The surface covered by this nanobody lay on an HTH gntR-type domain-containing protein, across helices and their adjoining loops. It combined a small hydrophobic patch with a border of acidic and basic side chains. All structures and outcomes described here were predicted by a model, and none was measured in an experiment.

Target sequence: MEAIRPVRRTLLRDRAYEVIRDAIVGGELEPGAVVRDGELAERLGLSRAPVRQAFSRLVDEGLLESKPQSYTRVTPLLTADVRDAAAVVGALHELVTRTGVPRLTTEGVRAMRAANERFAAAVGAGDVDGALRADDALHDVLVEAAGNGAAAATIARYTPLIRRLERRRFGESSCRSAGLHERLIDACAAGDAEEAVRVTAEIWRTLADLADDD

Starting nanobody: QVQLVESGGGSVQAGGSLRLSCAASGKDLIITGAGWFRQAPGKEREGVAALNVITLSTYYADSVKGRFTVSLDNAKNTVYLQMNSLKPEDTALYYCAANLDYRRVGLDPSTWDYWGQGTQVTVSA

Backbone model:
Amino acid sequence: MEAIRPVRRTLLRDRAYEVIRDAIVGGELEPGAVVRDGELAERLGLSRAPVRQAFSRLVDEGLLESKPQSYTRVTPLLTADVRDAAAVVGALHELVTRTGVPRLTTEGVRAMRAANERFAAAVGAGDVDGALRADDALHDVLVEAAGNGAAAATIARYTPLIRRLERRRFGESSCRSAGLHERLIDACAAGDAEEAVRVTAEIWRTLADLADDD
Amino acid sequence: QVQLVESGGGSVQAGGSLRLSCAASGKDLIITGAGWFRQAPGKEREGVAALNVITLSTYYADSVKGRFTVSLDNAKNTVYLQMNSLKPEDTALYYCAANLDYRRVGLDPSTWDYWGQGTQVTVSA
């Protein structure tokens, strides 16, 4: 038993939230699956309070739905909800790209290229989680450069809904994104914010098309 | 970090049963994957059984399906392997394993982070 060591202010509710969110996004907790906070708390070796707090956040974010005195379930994967989330997230990525490109450093561009190399390698290996993490890392460079906390928070709120669909259809749309990533990075390196925004729009339109092809 | 302590090994005649236990301990620990592996003399370590703590999905090697059962007692933070209808070929050193990442739960030893010291199971003909 180690002494108390805060993981940079990580709370059990935040850890429980992350574990459950990732299980929903990964499909281990399938759409429509009934979940109970007491049962999951027992599985994870936690009290009910942090798990109940995690459930509340997951309900607010649209990953769980709760009917009083009936059930709490993983929400269905509705392509319309993903399409709507993708439209909002796409618009915000266009905004952070427009404002982030002029502020991007040489080190930022290198980070984007490294992330895209990891993305391409993960796609080639069939490593879905690795590919999605690398995609996040690539776009996060621009989100951070833009410095818009409201945009960042909103993107983070809706990204899990989008990842649920992307994970199910991995390999169809992600391969196109690798090529579009190269174009985005080249535009960023050239300081061409207009081209970077255009490519960003195409990336997220491709995702919206995936949601329409259900 | 995570400490895993196995118990319950021993000798038994073919057709017998044994129950292995694995006590897990650690600060602020959320174990999401638990598994059992074995290594017979002259062979590579192989996956026997695994449990995804989030979904309660289980995975078994073909050679043990229907005879072995993996389970978890959350109150005791203890993982079990119930072994029934034991055969001489089940003789091996059995290891408990744990993961904090449920997505790496499976029968491939290379995907597991934490390991116990092992407990010997010997099945005589």

Residues were numbered sequentially along each chain, without an antibody numbering scheme. The target's hydrophobic residues included V19, A23, L29, L44 and L46, with R15, D22, E28, E42 and R43 nearby. All three of the binder's CDR loops reached this surface, as did its framework residue N74. Each variant was built from and compared with the parent sequence, meaning the best design up to that point, and every swap was in the binder.

The first variant, I54Y+T55Y, changed two neighbors in CDR2. I54 had rested on target V19 and L29 and made a backbone hydrogen bond to R43, while T55 lay against target E28. The pair was predicted to weaken binding and was dropped. No reliable pose emerged. Two aromatic rings may have been too bulky, though neither could be blamed individually.

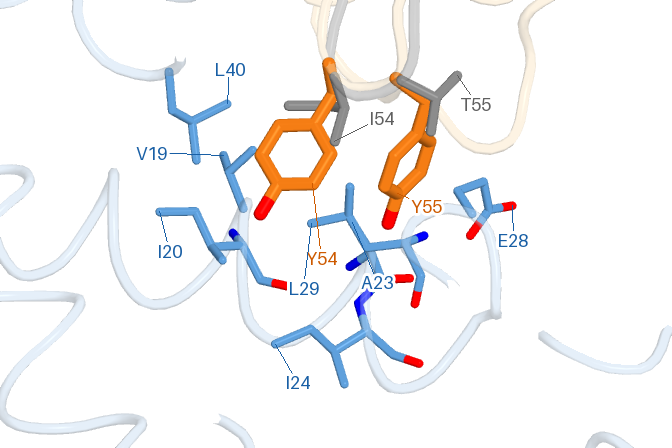
I54Y+T55Y overlaid on the parent's pose near target V19, A23, E28 and L29, with old side chains gray, new ones orange and target residues blue. In every panel, a dashed line is a polar contact in that particular model; some don't hold up in repeat predictions, and the text doesn't count them.

Y102R replaced a CDR3 tyrosine that had packed against target D22, A23 and E28, hydrogen bonding to E28 and to the backbone of the other two. The swap was computed to be favorable and entered the parent sequence. The arginine held no consistent contact, so the contacts did not explain the gain, although general attraction to the nearby acidic residues was possible.

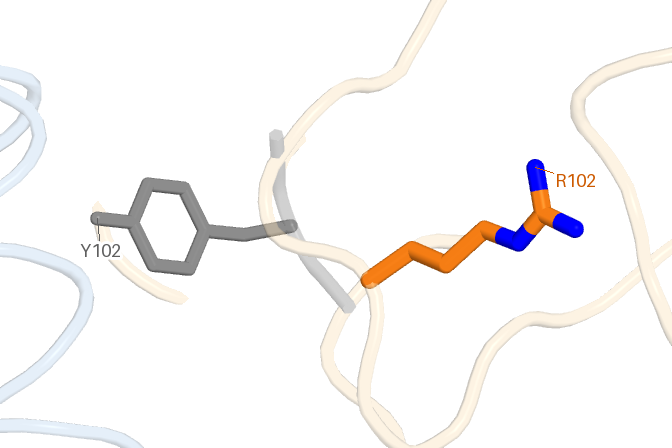
Y102R, with the old binder overlaid on the new pose and no target residue near enough to draw.

I54P removed an isoleucine that now sat against target A23 and L29, still with its backbone bond to R43. It was predicted to weaken binding greatly, and the binder could not be placed with confidence. Proline lacks an amide hydrogen and restricts the backbone, so it may have distorted the loop as well as giving up packing.

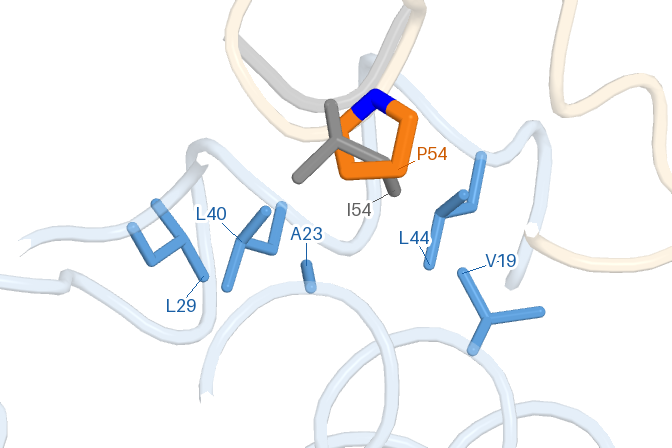
I54P beside target V19, A23, L29, L40 and L44.

V53E+I54A changed the same isoleucine together with V53, which had leaned on target R43. This variant was expected to hurt badly, and it yielded no dependable pose. Alanine probably covered too little of the hydrophobic patch, but its effect could not be separated from that of the new charge.

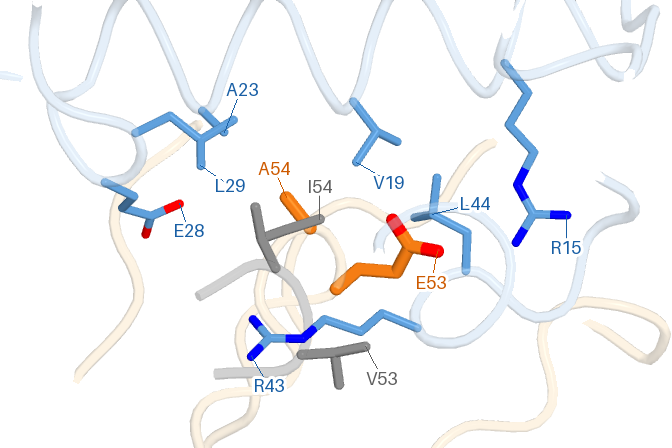
V53E+I54A with target V19, A23, L29, R43 and L44.

L56F exchanged another CDR2 residue that had packed against target R43. The swap was computed to be unfavorable. With the binding geometry uncertain, one could only infer that a rigid ring fitted beside the arginine less easily than leucine did.

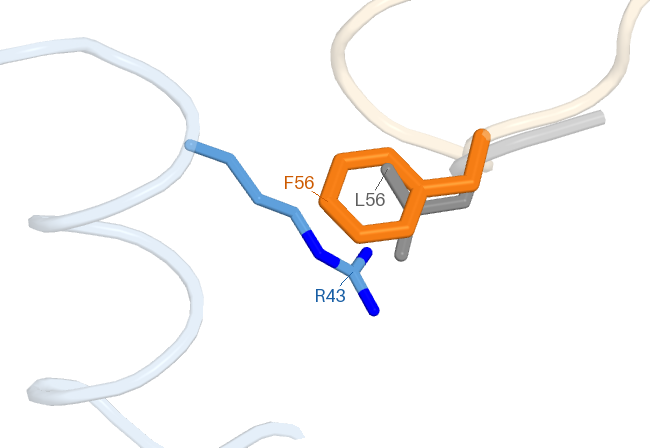
L56F next to target R43.

K27E+I54Y paired a charge reversal in CDR1, where K27 had no stable target contact, with replacement of the isoleucine lying on target A23 and L29. It was predicted to weaken binding sharply, and no convincing complex was found. Both variants containing Y54 had now fared poorly, which suggested a size limit, although each carried a second swap.

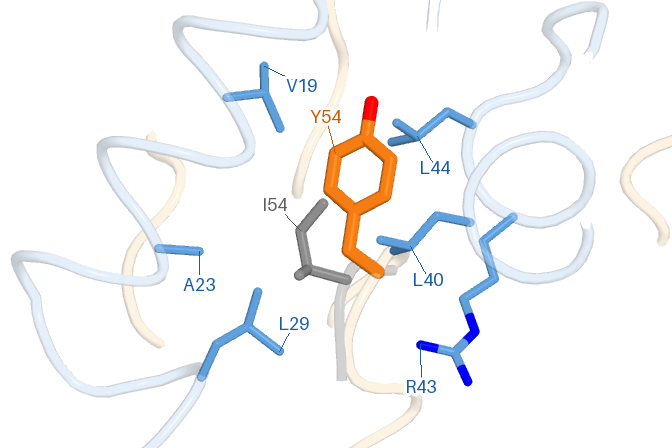
I54Y overlaid on the parent's pose among target V19, A23, L29, R43 and L44.

L56G removed the leucine side chain that lay along target R43. Predicted binding was essentially unchanged, and the parent sequence kept its leucine. Glycine only grazed R43. Elsewhere, binder V53 gained a backbone hydrogen bond to R43, and binder N74 shifted its packing from target E42 to G45. Either the leucine contributed little or these adjustments made up for it.

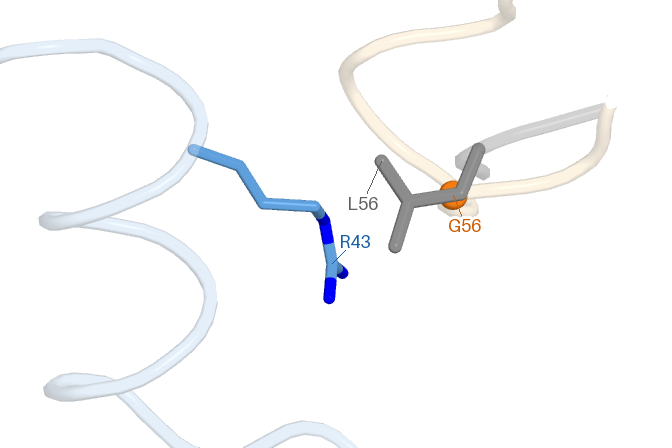
L56G next to target R43.

I54D put a carboxylate in place of the isoleucine that touched target A23 and L29. It was computed to be strongly unfavorable and gave no trustworthy pose. The likely cost was stripping water from a charged group and setting it against hydrocarbon.

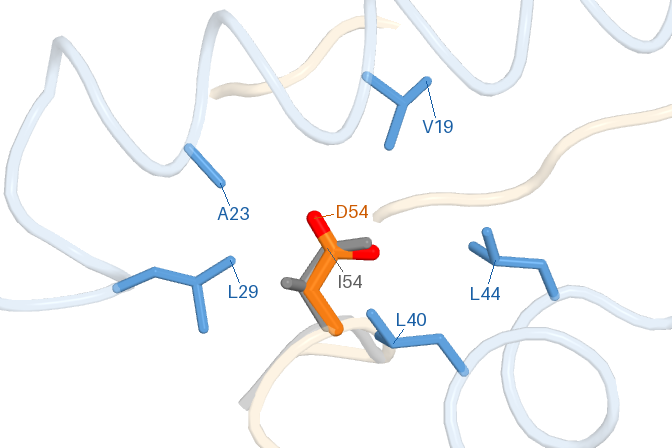
I54D overlaid on the parent's pose, facing target V19, A23, L29, L40 and L44.

T32V+I54L altered a CDR1 threonine that had rested on target V19, along with the isoleucine on A23 and L29. The pair was predicted to strengthen binding, and both swaps were carried forward. V32 stayed on V19, while L54 packed against target V19 and L44 and kept the backbone bond to R43. Binder L100 also gained a backbone hydrogen bond to target R15. Trading a hydroxyl for a methyl plausibly suited V19, and leucine's different branching may have fitted the patch better, but this variant alone could not divide the credit.

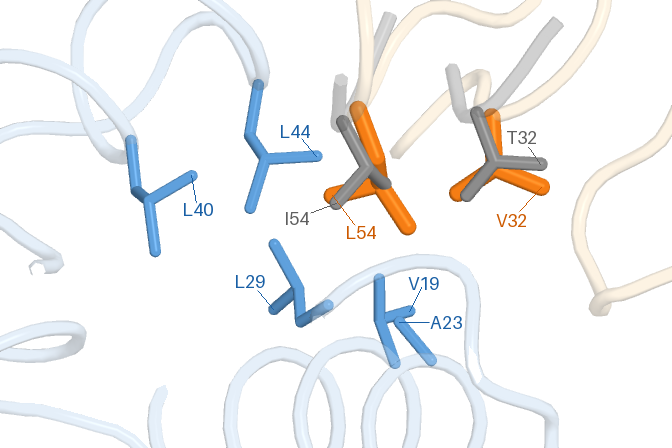
T32V+I54L with target V19, A23, L29 and L44.

N52M+L100A+R103D spanned CDR2 and CDR3. N52 had only brushed target E28, L100 had made its backbone bond to target R15, and R103 had sat near the like charge of target R133. The combination was expected to hurt. M52 packed on E28, but A100 and D103 made only glancing contacts. Binder R102, which in the parent sequence had settled against target D22, G26 and E28, lost that packing and came close to R133 itself. The losses in CDR3 may have outweighed any relief from repulsion.

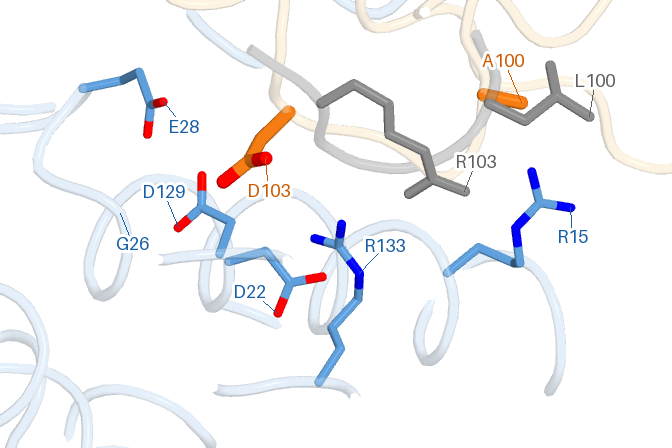
L100A and R103D with target R15, D22, E28, D129 and R133.

L100N+D101N+R102Y rewrote three consecutive CDR3 residues. L100 had bonded to target R15 through its backbone, and D101 had formed a salt bridge with it. R102 had packed on target D22, G26 and E28 and made salt bridges with E28 and D129, while lying near the positive R167. The variant was computed to be favorable and became the parent sequence. N100 kept the backbone bond, N101 hydrogen bonded to R15, and the restored tyrosine covered D22, A23, G26 and E28. Binder N52 gained a hydrogen bond to E28 as well. Exposed salt bridges are often worth little, so neutral hydrogen bonds and broad packing may have compensated for them. Since arginine had earlier been preferred at 102, the tyrosine could not be assumed responsible.

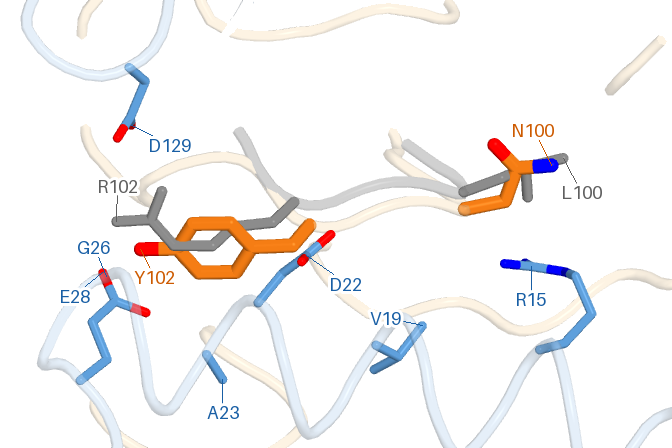
L100N and R102Y with target R15, D22, A23, G26, E28 and D129.

N100W replaced the asparagine whose backbone bonded to target R15. It was predicted to weaken binding. Tryptophan packed on R15 instead, and binder N74 gained contact with target R43, but binder N101 lost its hydrogen bond to R15. That arginine seemed better served by hydrogen bonds than by a large ring.

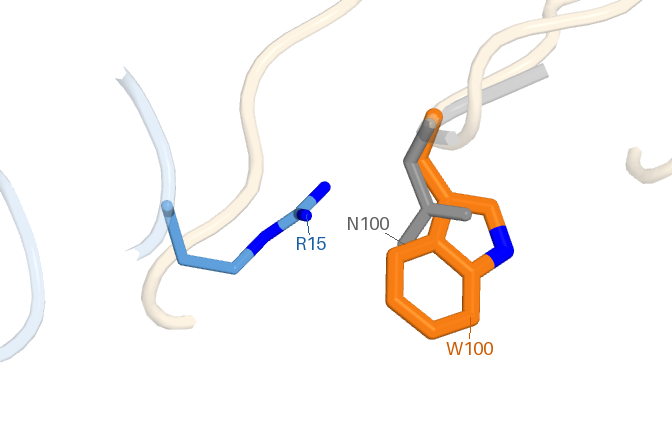
N100W beside target R15.

N52Q added one methylene to a CDR2 side chain that had hydrogen bonded to target E28. The swap was expected to help and was retained. Glutamine packed against E28 without that bond, and in the new parent sequence binder T55 hydrogen bonded to E28. The longer side chain may have improved the local fit, though the contacts gave no firm explanation.

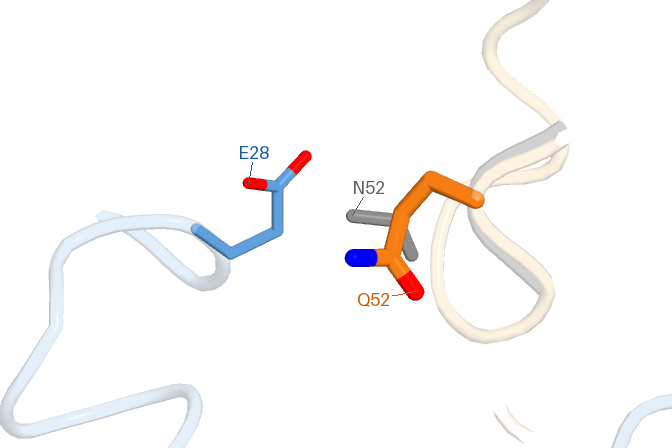
N52Q beside target E28.

T55Y, now tested alone, replaced the threonine that both touched and hydrogen bonded to target E28. It was computed to be highly unfavorable. Tyrosine reached target E28 and L29 but lost the hydrogen bond. Extra packing apparently could not substitute for a small residue holding its hydroxyl close to the carboxylate.

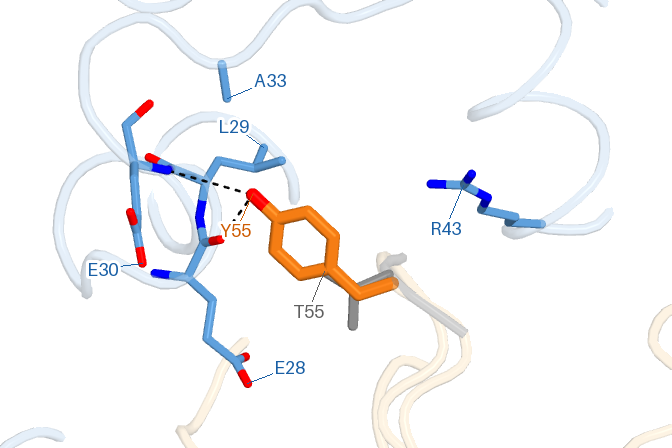
T55Y with target E28, L29, E30, A33 and R43.

L54I restored the original residue where leucine had packed on target V19 and L44. The reversal was predicted to weaken binding, so leucine stayed. Isoleucine touched target V19, A23 and L29 and kept the backbone bond to R43, but it missed L44, and binder N100 lost a hydrogen bond to target R15. This single swap isolated a preference for leucine over its isomer, pointing to shape as well as hydrophobicity.

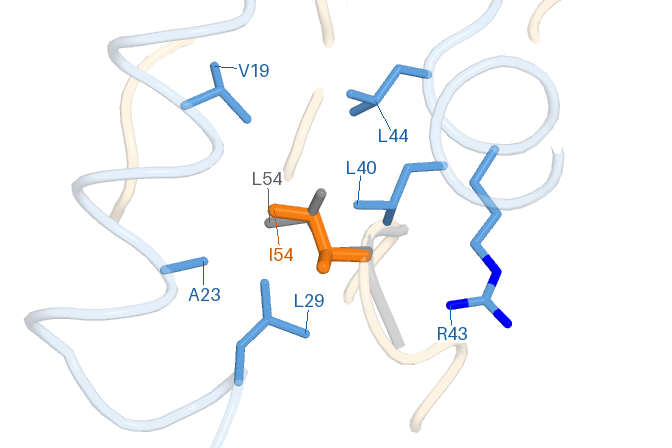
L54I among target V19, A23, L29, R43 and L44.

I30Q+L54D+Y102I changed one residue in each CDR. On the target, I30 had contacted R15, L44 and L46, L54 had covered V19 and L44, and Y102 had lain over D22, A23 and E28. The variant was expected to hurt severely, and its pose was unresolved. Aspartate at 54 had already been damaging alone, so little could be concluded about the other two swaps.

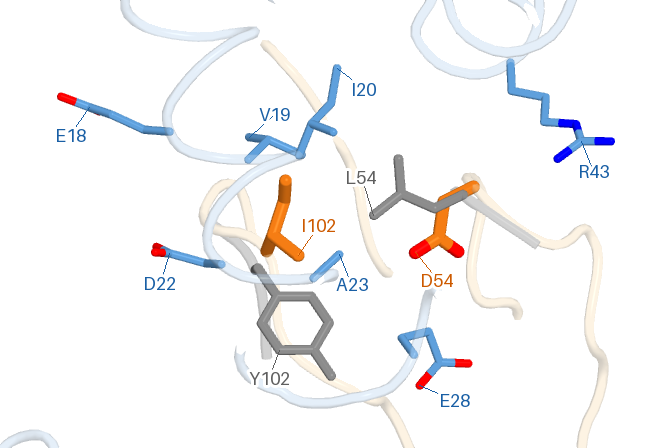
L54D and Y102I overlaid on the parent's pose near target V19, D22, A23, E28 and R43.

V53E+L56E placed glutamates at two CDR2 positions that had packed against target R43. The pair was computed to be unfavorable. Both still touched R43, and E56 formed a salt bridge with it. Desolvating two nearby acids, or their repulsion of each other, may have cost more than one ion pair returned.

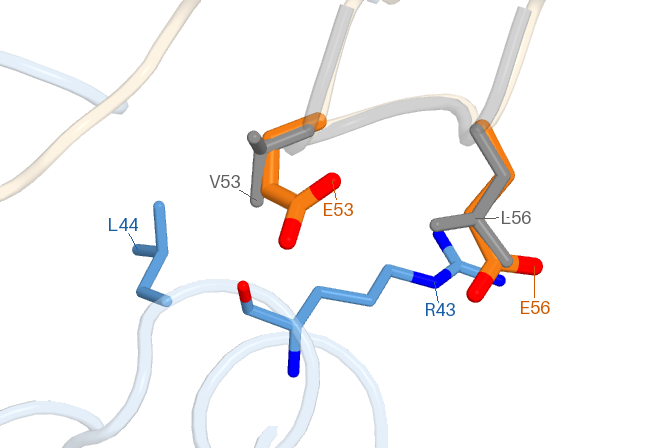
V53E+L56E with target R43 and L44.

R104S shortened a CDR3 residue that had made only marginal contact with target D129. It was predicted to leave binding about the same and was not adopted. Serine made a backbone hydrogen bond to D129, which apparently counted for little at this edge of the interface.

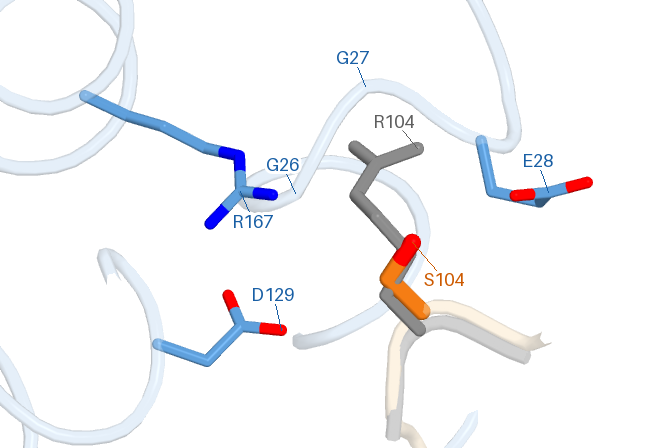
R104S near target G26, E28, D129 and R167.

The best design overall was the parent sequence established by N52Q, which differed from the start by T32V+N52Q+I54L+L100N+D101N, position 102 having returned to tyrosine. It was predicted to bind far better than the starting nanobody, with a confidently modelled interface.

Final sequence: QVQLVESGGGSVQAGGSLRLSCAASGKDLIIVGAGWFRQAPGKEREGVAALQVLTLSTYYADSVKGRFTVSLDNAKNTVYLQMNSLKPEDTALYYCAANNNYRRVGLDPSTWDYWGQGTQVTVSA

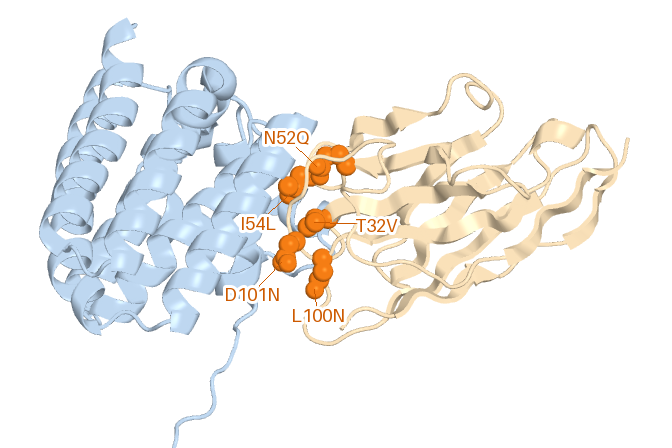
The whole final complex, with the target pale blue, the binder pale orange and the side chains that differ from the start as orange spheres.

Taken together, the predictions favored an aliphatic center surrounded by mostly neutral polar contacts. Binder position 54 gave the clearest signal, preferring leucine against target V19 and L44 with a backbone hydrogen bond to R43. Binder V32 on target V19 and binder I30 on target R15, L44 and L46 extended that center, though neither was tested alone. Around target E28, the predictions favored glutamine at 52 and a small hydrogen-bonding threonine at 55. Asparagines at 100 and 101 supplied hydrogen bonds to target R15. Tyrosine at 102 covered target D22, A23 and E28, although arginine had also served well there.

The swaps to avoid, by these predictions, were proline or aspartate at 54, and probably alanine or tyrosine there too, along with aromatic rings at 55, 56 or 100 and paired glutamates beside target R43. Despite its many charges, this surface favored well-fitted side chains and well-placed hydrogen bonds over added bulk or extra salt bridges.